The starting design is a 72-residue minibinder that lays its first strand alongside a strand of its target, a dynein light chain from leotiomyceta fungi.

Target sequence: MADKGSAEAPREAKLEAQIKSADMTDDMQQEVIEVAQEAMGRFTIEKDIAQQIKKTFDERKGPTWHCIVGRNFGSFVTHETKHFIYFYLGHCAILLFKTQ

Starting design: GRIFHLIPGPDAVVRILAEEIPNGKLRAKLKVKRDGEPEPRDYEIIVPLKNGKLDEDDLEQKTKDKVKEELQ

Backbone model:
């Protein structure tokens, strides 16, 4: 009888999100994480990931969204209420917020 | 009031709620989250308006100063 030999892998192999700060509904936070996970699966260059996330949210929620993707950055921004999230996906920091 | 977020470095984030108050001043309520602390800490600073308007550079600098003071 062949041993199945399964190693204990996480049930979810996707990068885990760590929310650092959010002013955003729970449903939209989940949507952001899913869009970001997909973008990171398609692109490796940080600016392409940020562009994909921004474009997706401009299309779905209306302009104007701004997205920054990097490992280490500072920022000082204002935003519309309920339209800000800052989170890590693995070691990648993602900032997404809407103005006007 | 207006909402700002400051990310001064990788280990902290600050949510800022700014409200005008009498006598040409702004009250900024700060919620500071640091890595390694389970709960954010709340602070308040008072910032003068510049020509009757919010001075974003001054707000950013005074917030940074407050966060630095509270680190040591």
């Amino acid at each position: 009888m062949a041993d199945k030999g399964s190693a204990e892998a996480p049930r979810e192999a996707k990068l885990e999100a760590q929310i650092k700060s959010a002013d955003m509904t729970d449903d939209m936070q989940q949507e952001v994480i899913e869009v970001a996970q997909e973008a990171m699966g398609r692109f490796t260059i940080e600016k392409d990931i940020a562009q994909q996330i921004k474009k997706t949210f401009d299309e779905r929620k209306g302009p104007t969204w701004h997205c920054i993707v990097g490992r280490n950055f500072g920022s000082f921004v204002t935003h519309e209420t309920k339209h800000f999230i800052y989170f890590y996906l693995g070691h990648c920091a993602i900032l997404l917020f809407k103005t006007q | 009031g207006r909402i700002f977020h400051l990310i001064p470095g990788p280990d902290a984030v600050v949510r800022i709620l700014a409200e005008e108050i009498p006598n040409g001043k702004l009250r900024a309520k700060l919620k500071v989250k640091r890595d390694g602390e389970p709960e954010p800490r709340d602070y308040e600073i008072i910032v003068p308006l510049k020509n009757g308007k919010l001075d974003e550079d001054d707000l950013e600098q005074k917030t940074k100063d407050k966060v630095k003071e509270e680190l040591q």

All structures and changes in binding described here come from computation, not from experiment.

The binder's H5 and I7 form backbone hydrogen bonds with the target's V77 and S75. Binder residues F4, L6, L59 and E60 gather around target F76, while I7 reaches target Y86 and L95. Farther out, binder D35 forms a salt bridge with target K20. Each variant is made from the parent sequence, the best design up to that point, and is compared with it.

## Variant 1: K33→F and L59→I

Binder K33 grazes target K20, and L59, on the helix, rests against target F76. Swapping both brings a large predicted loss. The binder can no longer be placed reliably, and neither swap can be singled out as the cause.

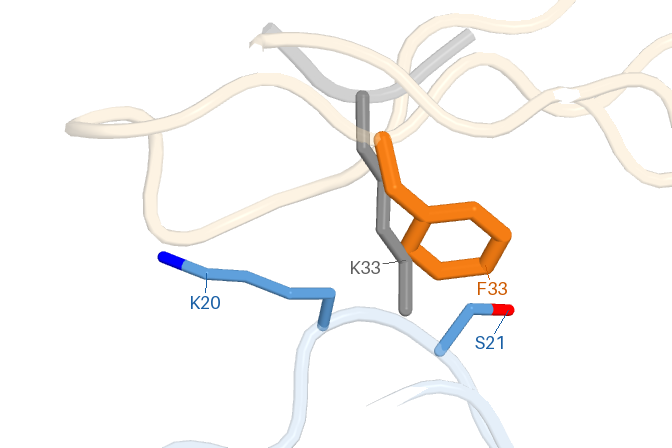
K33→F near target K20 and S21, with the old side chain gray, the new one orange and target residues blue. These views use one predicted model apiece and draw its polar contacts as dashes; a bond that most other predictions lack is treated as absent in the text.

## Variant 2: R2→N

R2, early in the binder's first strand, only brushes target T78. The predicted effect is strongly negative. Asparagine keeps no lasting contact; arginine's reach or charge may matter, though so light a touch hardly explains the loss.

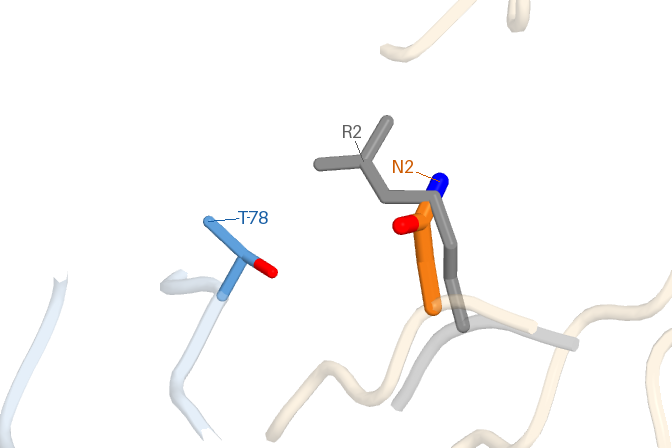
R2→N beside target T78.

## Variant 3: I7→N

Binder I7 nestles among target G74, S75, Y86 and L95. A large predicted loss follows, and the binder's placement becomes uncertain. A polar amide probably suits this largely nonpolar patch poorly.

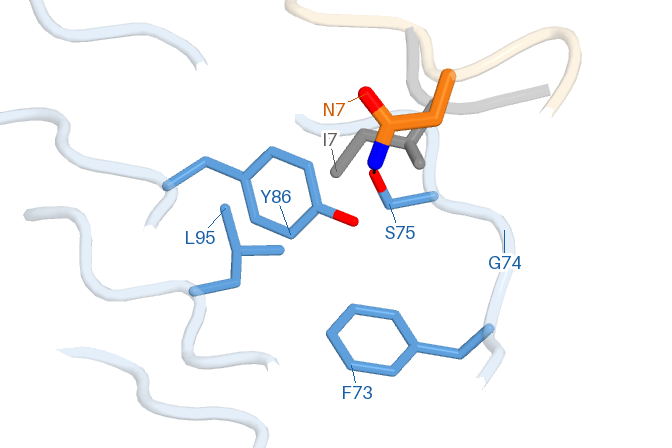
I7→N with target F73, G74, S75, Y86 and L95.

## Variant 4: L17→D

L17, on the binder's second strand, has no persistent contact with the target. The swap gives a predicted gain and enters the parent sequence. Aspartate makes no such contact either, but nearby binder R15 now forms a salt bridge with target D23. D17 may help by orienting that arginine.

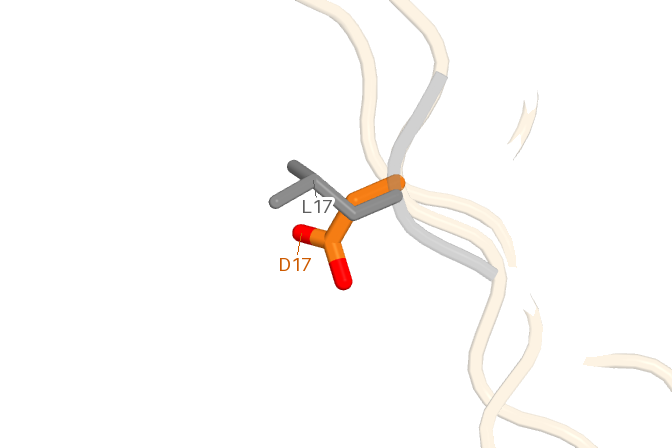
L17→D, with no target residue close enough to show.

## Variant 5: E69→R

E69 sits on the binder's helix without engaging the target. Reversing its charge is predicted to be about neutral, and the swap is not kept. Arginine also stays out of the interface, which probably explains the indifference.

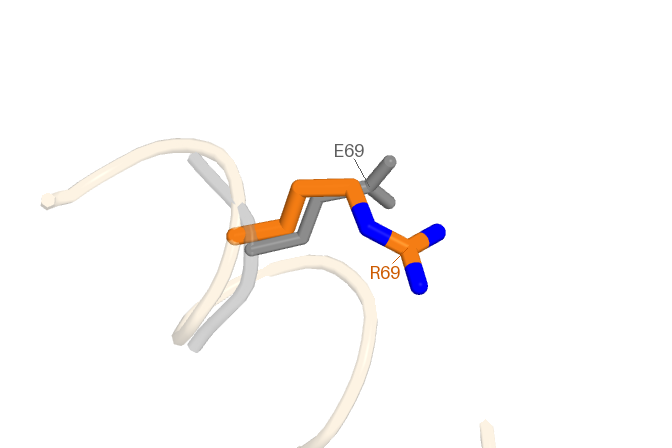
E69→R, with no target residue nearby.

## Variant 6: L6→N and E56→Y

Binder L6 lies against target F76, which binder E56 skims from the helix. The pair produces a large predicted loss, leaving no dependable model of the complex. Removing a nonpolar neighbor of the ring is a plausible cause, but the bulky tyrosine could contribute.

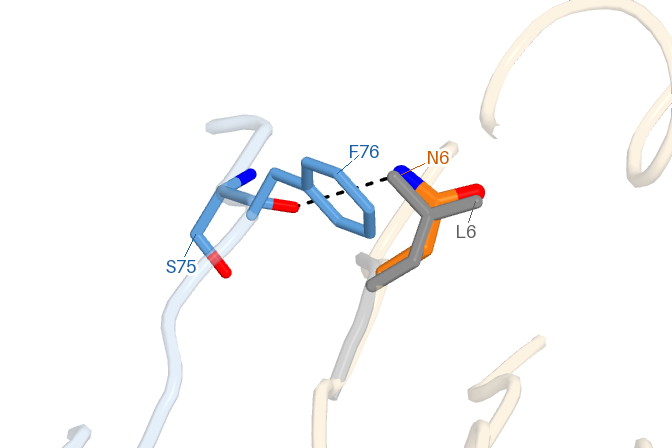
L6→N beside target S75 and F76.

## Variant 7: L6→S

Here binder L6, the neighbor of target F76, changes alone. The predicted effect is strongly negative. Serine still touches the ring, but binder L59 no longer does, suggesting that leucine's nonpolar bulk holds this cluster together.

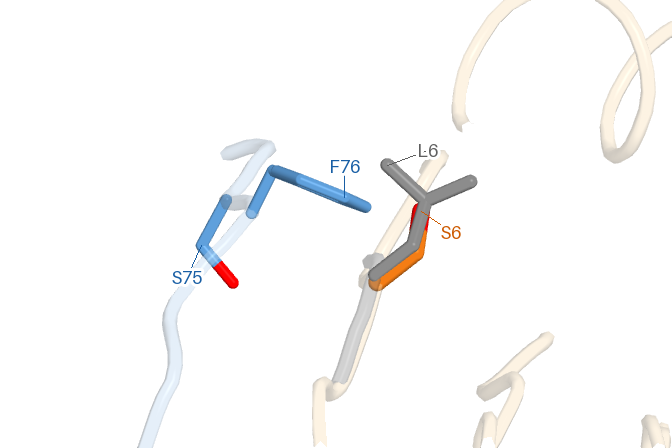
L6→S beside target S75 and F76.

## Variant 8: I3→M and F4→I

Binder I3 hydrogen-bonds through its backbone to target T78 and H79 and leans on H79 and T81; binder F4 covers target F76, V77 and T78. The predicted loss is large, with no trustworthy placement. Both replacements are hydrophobic, so shape probably matters at one or both positions.

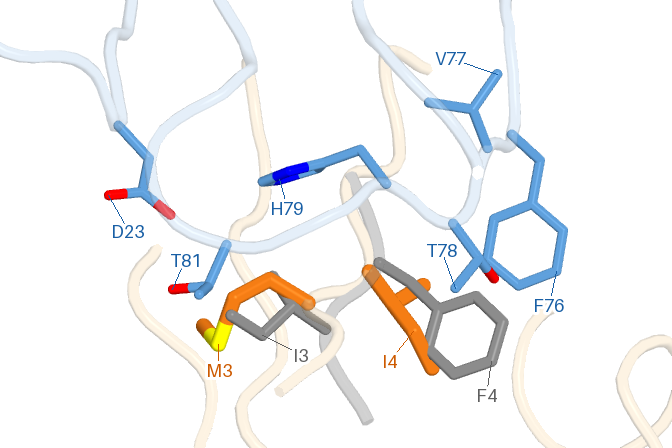
I3→M and F4→I with target F76, V77, T78, H79 and T81.

## Variant 9: R15→K and E60→Q

Binder R15 pairs with target D23, and binder E60 lies against target F76. Together the swaps have a strongly negative predicted effect. Both new residues preserve those contacts, although binder I3 parts from target T81. The contacts do not readily explain so large a change.

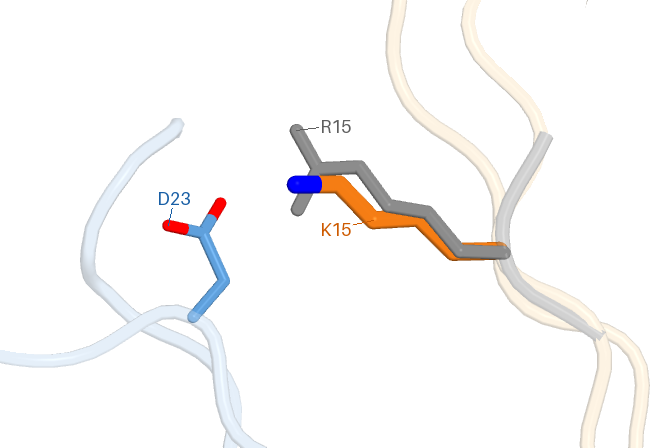
R15→K facing target D23.

## Variant 10: L6→Y and I7→L

Binder L6 meets target F76, while I7 meets target G74, S75, Y86 and L95. The result is a predicted loss. Tyrosine stays on F76, where binder I16 and T63 arrive and L59 leaves. Leucine keeps the backbone pairing but misses target L95, and binder V13 loses target Y86. The altered shapes appear to rearrange the packing for the worse.

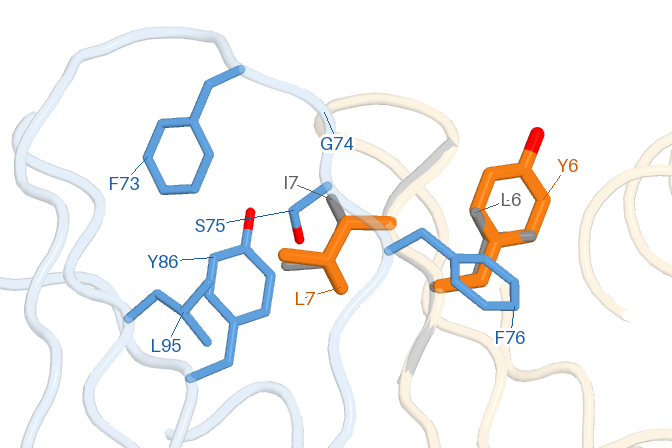
L6→Y and I7→L with target G74, S75, F76, Y86 and L95.

## Variant 11: P8→E and R15→K

P8, on the binder's first strand, has no regular target partner; R15 has target D23. A large predicted loss results. Lysine retains the salt bridge, and glutamate finds no partner. Binder G9 gains a backbone hydrogen bond with target F73 and binder P10 meets target Y88, yet I3 again leaves target T81. Lysine, shared with variant 9, is a suspect but is never tested alone.

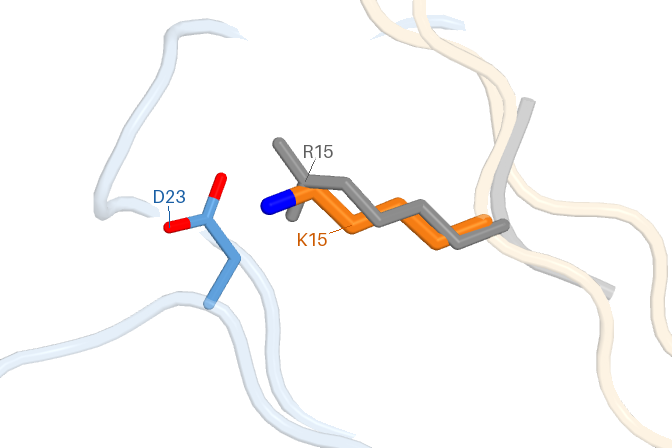
R15→K near target D23.

## Variant 12: R15→Y

Binder R15, the partner of target D23, is the only residue swapped. The predicted effect is strongly negative. Tyrosine holds no target contact, and binder I3 loses both its backbone bond to target H79 and its contact with T81. Arginine may therefore steady the neighboring strand as well as supply charge.

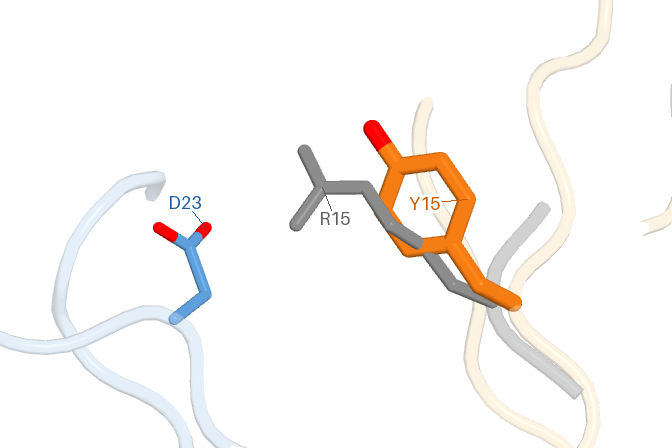
R15→Y near target D23.

## Variant 13: F4→E and D35→L

Binder F4 spans target F76, V77 and T78, and D35 reaches from a loop to target K20. This variant shows a large predicted loss and no well-defined complex. It puts a charge in an aromatic contact and removes a salt-bridging one, and either could be responsible.

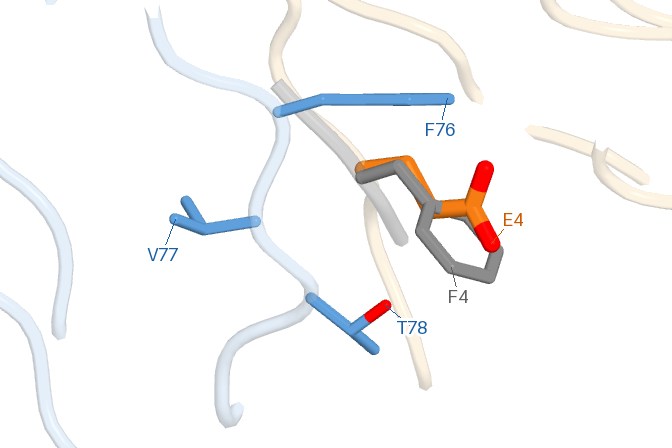
F4→E against target F76, V77 and T78.

## Variant 14: R15→P

Binder R15 reaches target D23 from within the second strand. Proline brings a large predicted loss, and the binding arrangement is unresolved. Besides removing the charge, it lacks a backbone NH and probably distorts the strand.

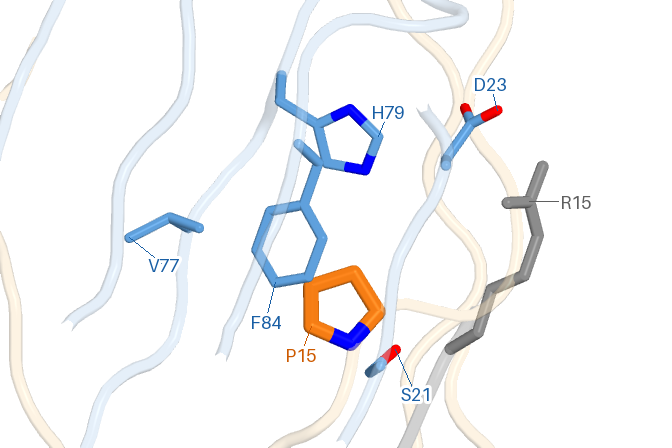
R15→P with target S21, D23, V77, H79 and F84.

## Variant 15: I7→T and E60→S

Binder I7 occupies the patch around target Y86 and L95, while E60 flanks target F76. The predicted effect is strongly negative, with the binder's position in doubt. Threonine is branched like isoleucine but smaller and more polar; a poor fit would agree with variant 3, though E60→S may share the blame.

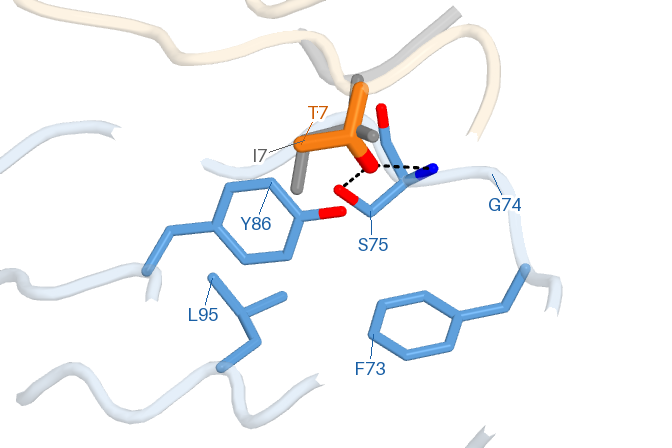
I7→T with target F73, G74, S75, Y86 and L95.

## Variant 16: V13→E

V13, on the binder's second strand, touches target S21 and Y86. Predicted binding is essentially unchanged, and the parent sequence stays. Glutamate hydrogen-bonds to S21 and binder I7 gains target F73, but binder H5 loses its hydrogen bonds to target S21 and H79 and its packing against H79. These changes may roughly cancel.

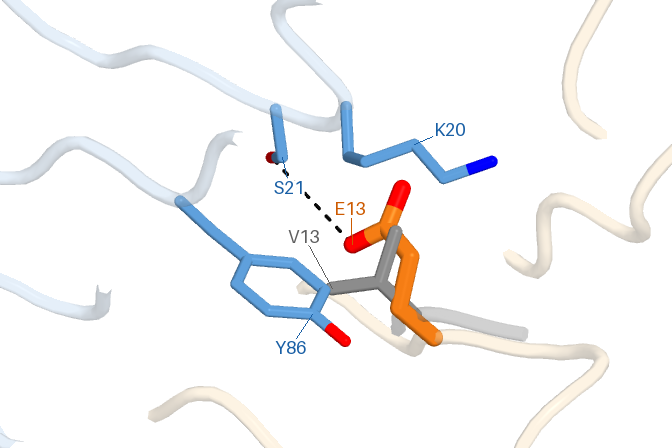
V13→E with target K20, S21 and Y86.

## Variant 17: D17→N and L26→V

Neither D17 nor L26, on the binder's second and third strands, engages the target. The predicted effect is negative. The replacements do not engage it either, so contacts offer no explanation; weaker support for binder R15 or altered internal packing is possible.

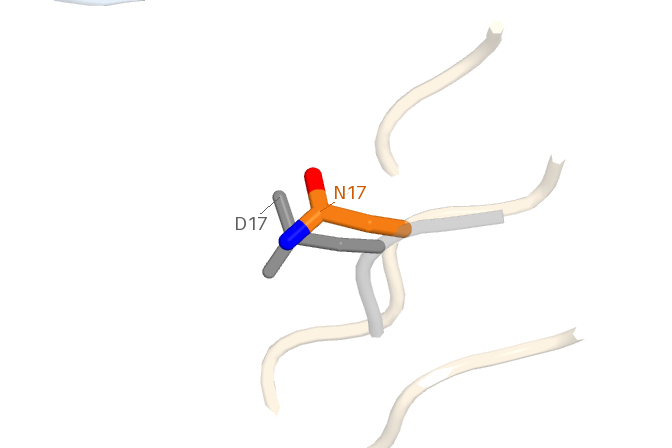
D17→N, with no target residue in range.

## Variant 18: P8→L and Y43→F

Binder P8 and Y43, the latter on the fourth strand, lack stable target contacts. The pair yields a predicted gain and is carried forward. Neither new residue joins the interface, but binder P10 meets target Y88 while L59 leaves target F76. Replacing proline may let the adjoining loop settle, although the two swaps are not separated.

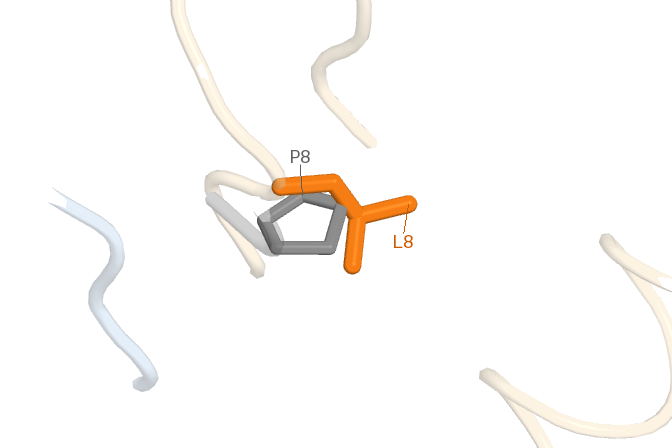
P8→L, with no target residue close by.

## Variant 19: A12→V and D42→L

A12 and D42, on the binder's second and fourth strands, make no sustained contact with the target. The predicted effect is positive, and both swaps are kept. No new contact accounts for it. Valine and leucine generally suit strands better than alanine and aspartate, so a steadier fold is one possibility.

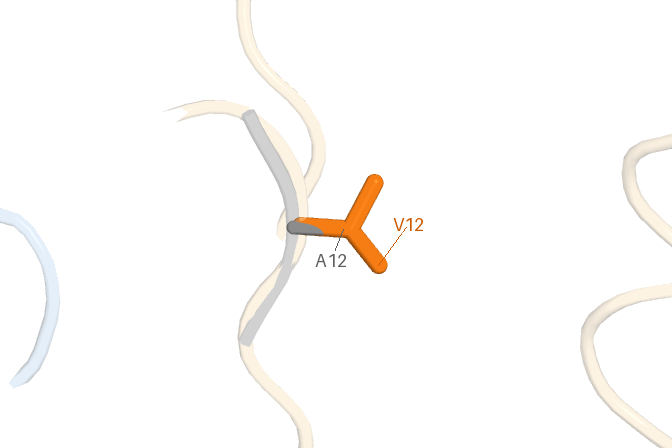
A12→V, with no target residue near enough to draw.

## What the target wants

The best design is variant 19, which carries P8→L, A12→V, L17→D, D42→L and Y43→F and shows a large predicted gain over the start, with a confidently modelled interface.

Final design: GRIFHLILGPDVVVRIDAEEIPNGKLRAKLKVKRDGEPEPRLFEIIVPLKNGKLDEDDLEQKTKDKVKEELQ

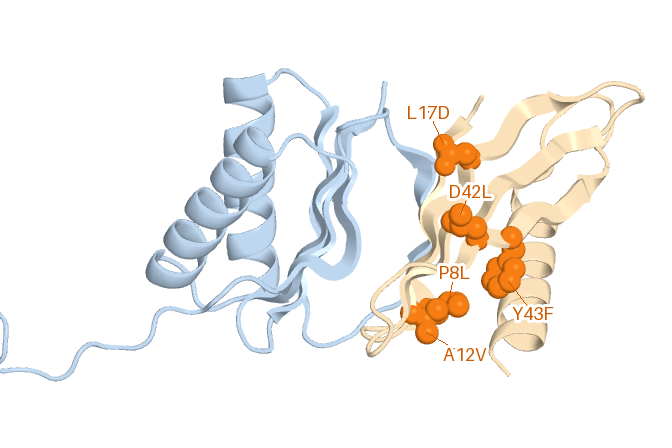
The final complex, with the target pale blue, the binder pale orange and side chains that differ from the start as orange spheres.

The predictions favor a binder strand whose positions 3, 5 and 7 pair through the backbone with target H79, V77 and S75. Along it, they favor isoleucine at 7 for target Y86 and L95, and leucine at 6 for target F76. The best design also keeps nonpolar I3 by target T81, aromatic F4 with L59 and E60 around target F76, and H5 hydrogen-bonded to target S21 and H79.

At the margins, the predictions favor arginine at binder positions 2 and 15, which in the final model hydrogen-bond to target T78 and pair with target D23, respectively. Binder D35 complements target K20, P10 rests on target Y88, and position 13 accepts valine or glutamate.

The swaps to avoid, by these predictions, are small or polar residues at binder positions 6 and 7 and replacement of either arginine. Even conservative pairs of swaps at the interface fare poorly. Every predicted gain comes from positions without lasting target contact, which favors preserving the contact residues and refining the scaffold that presents them.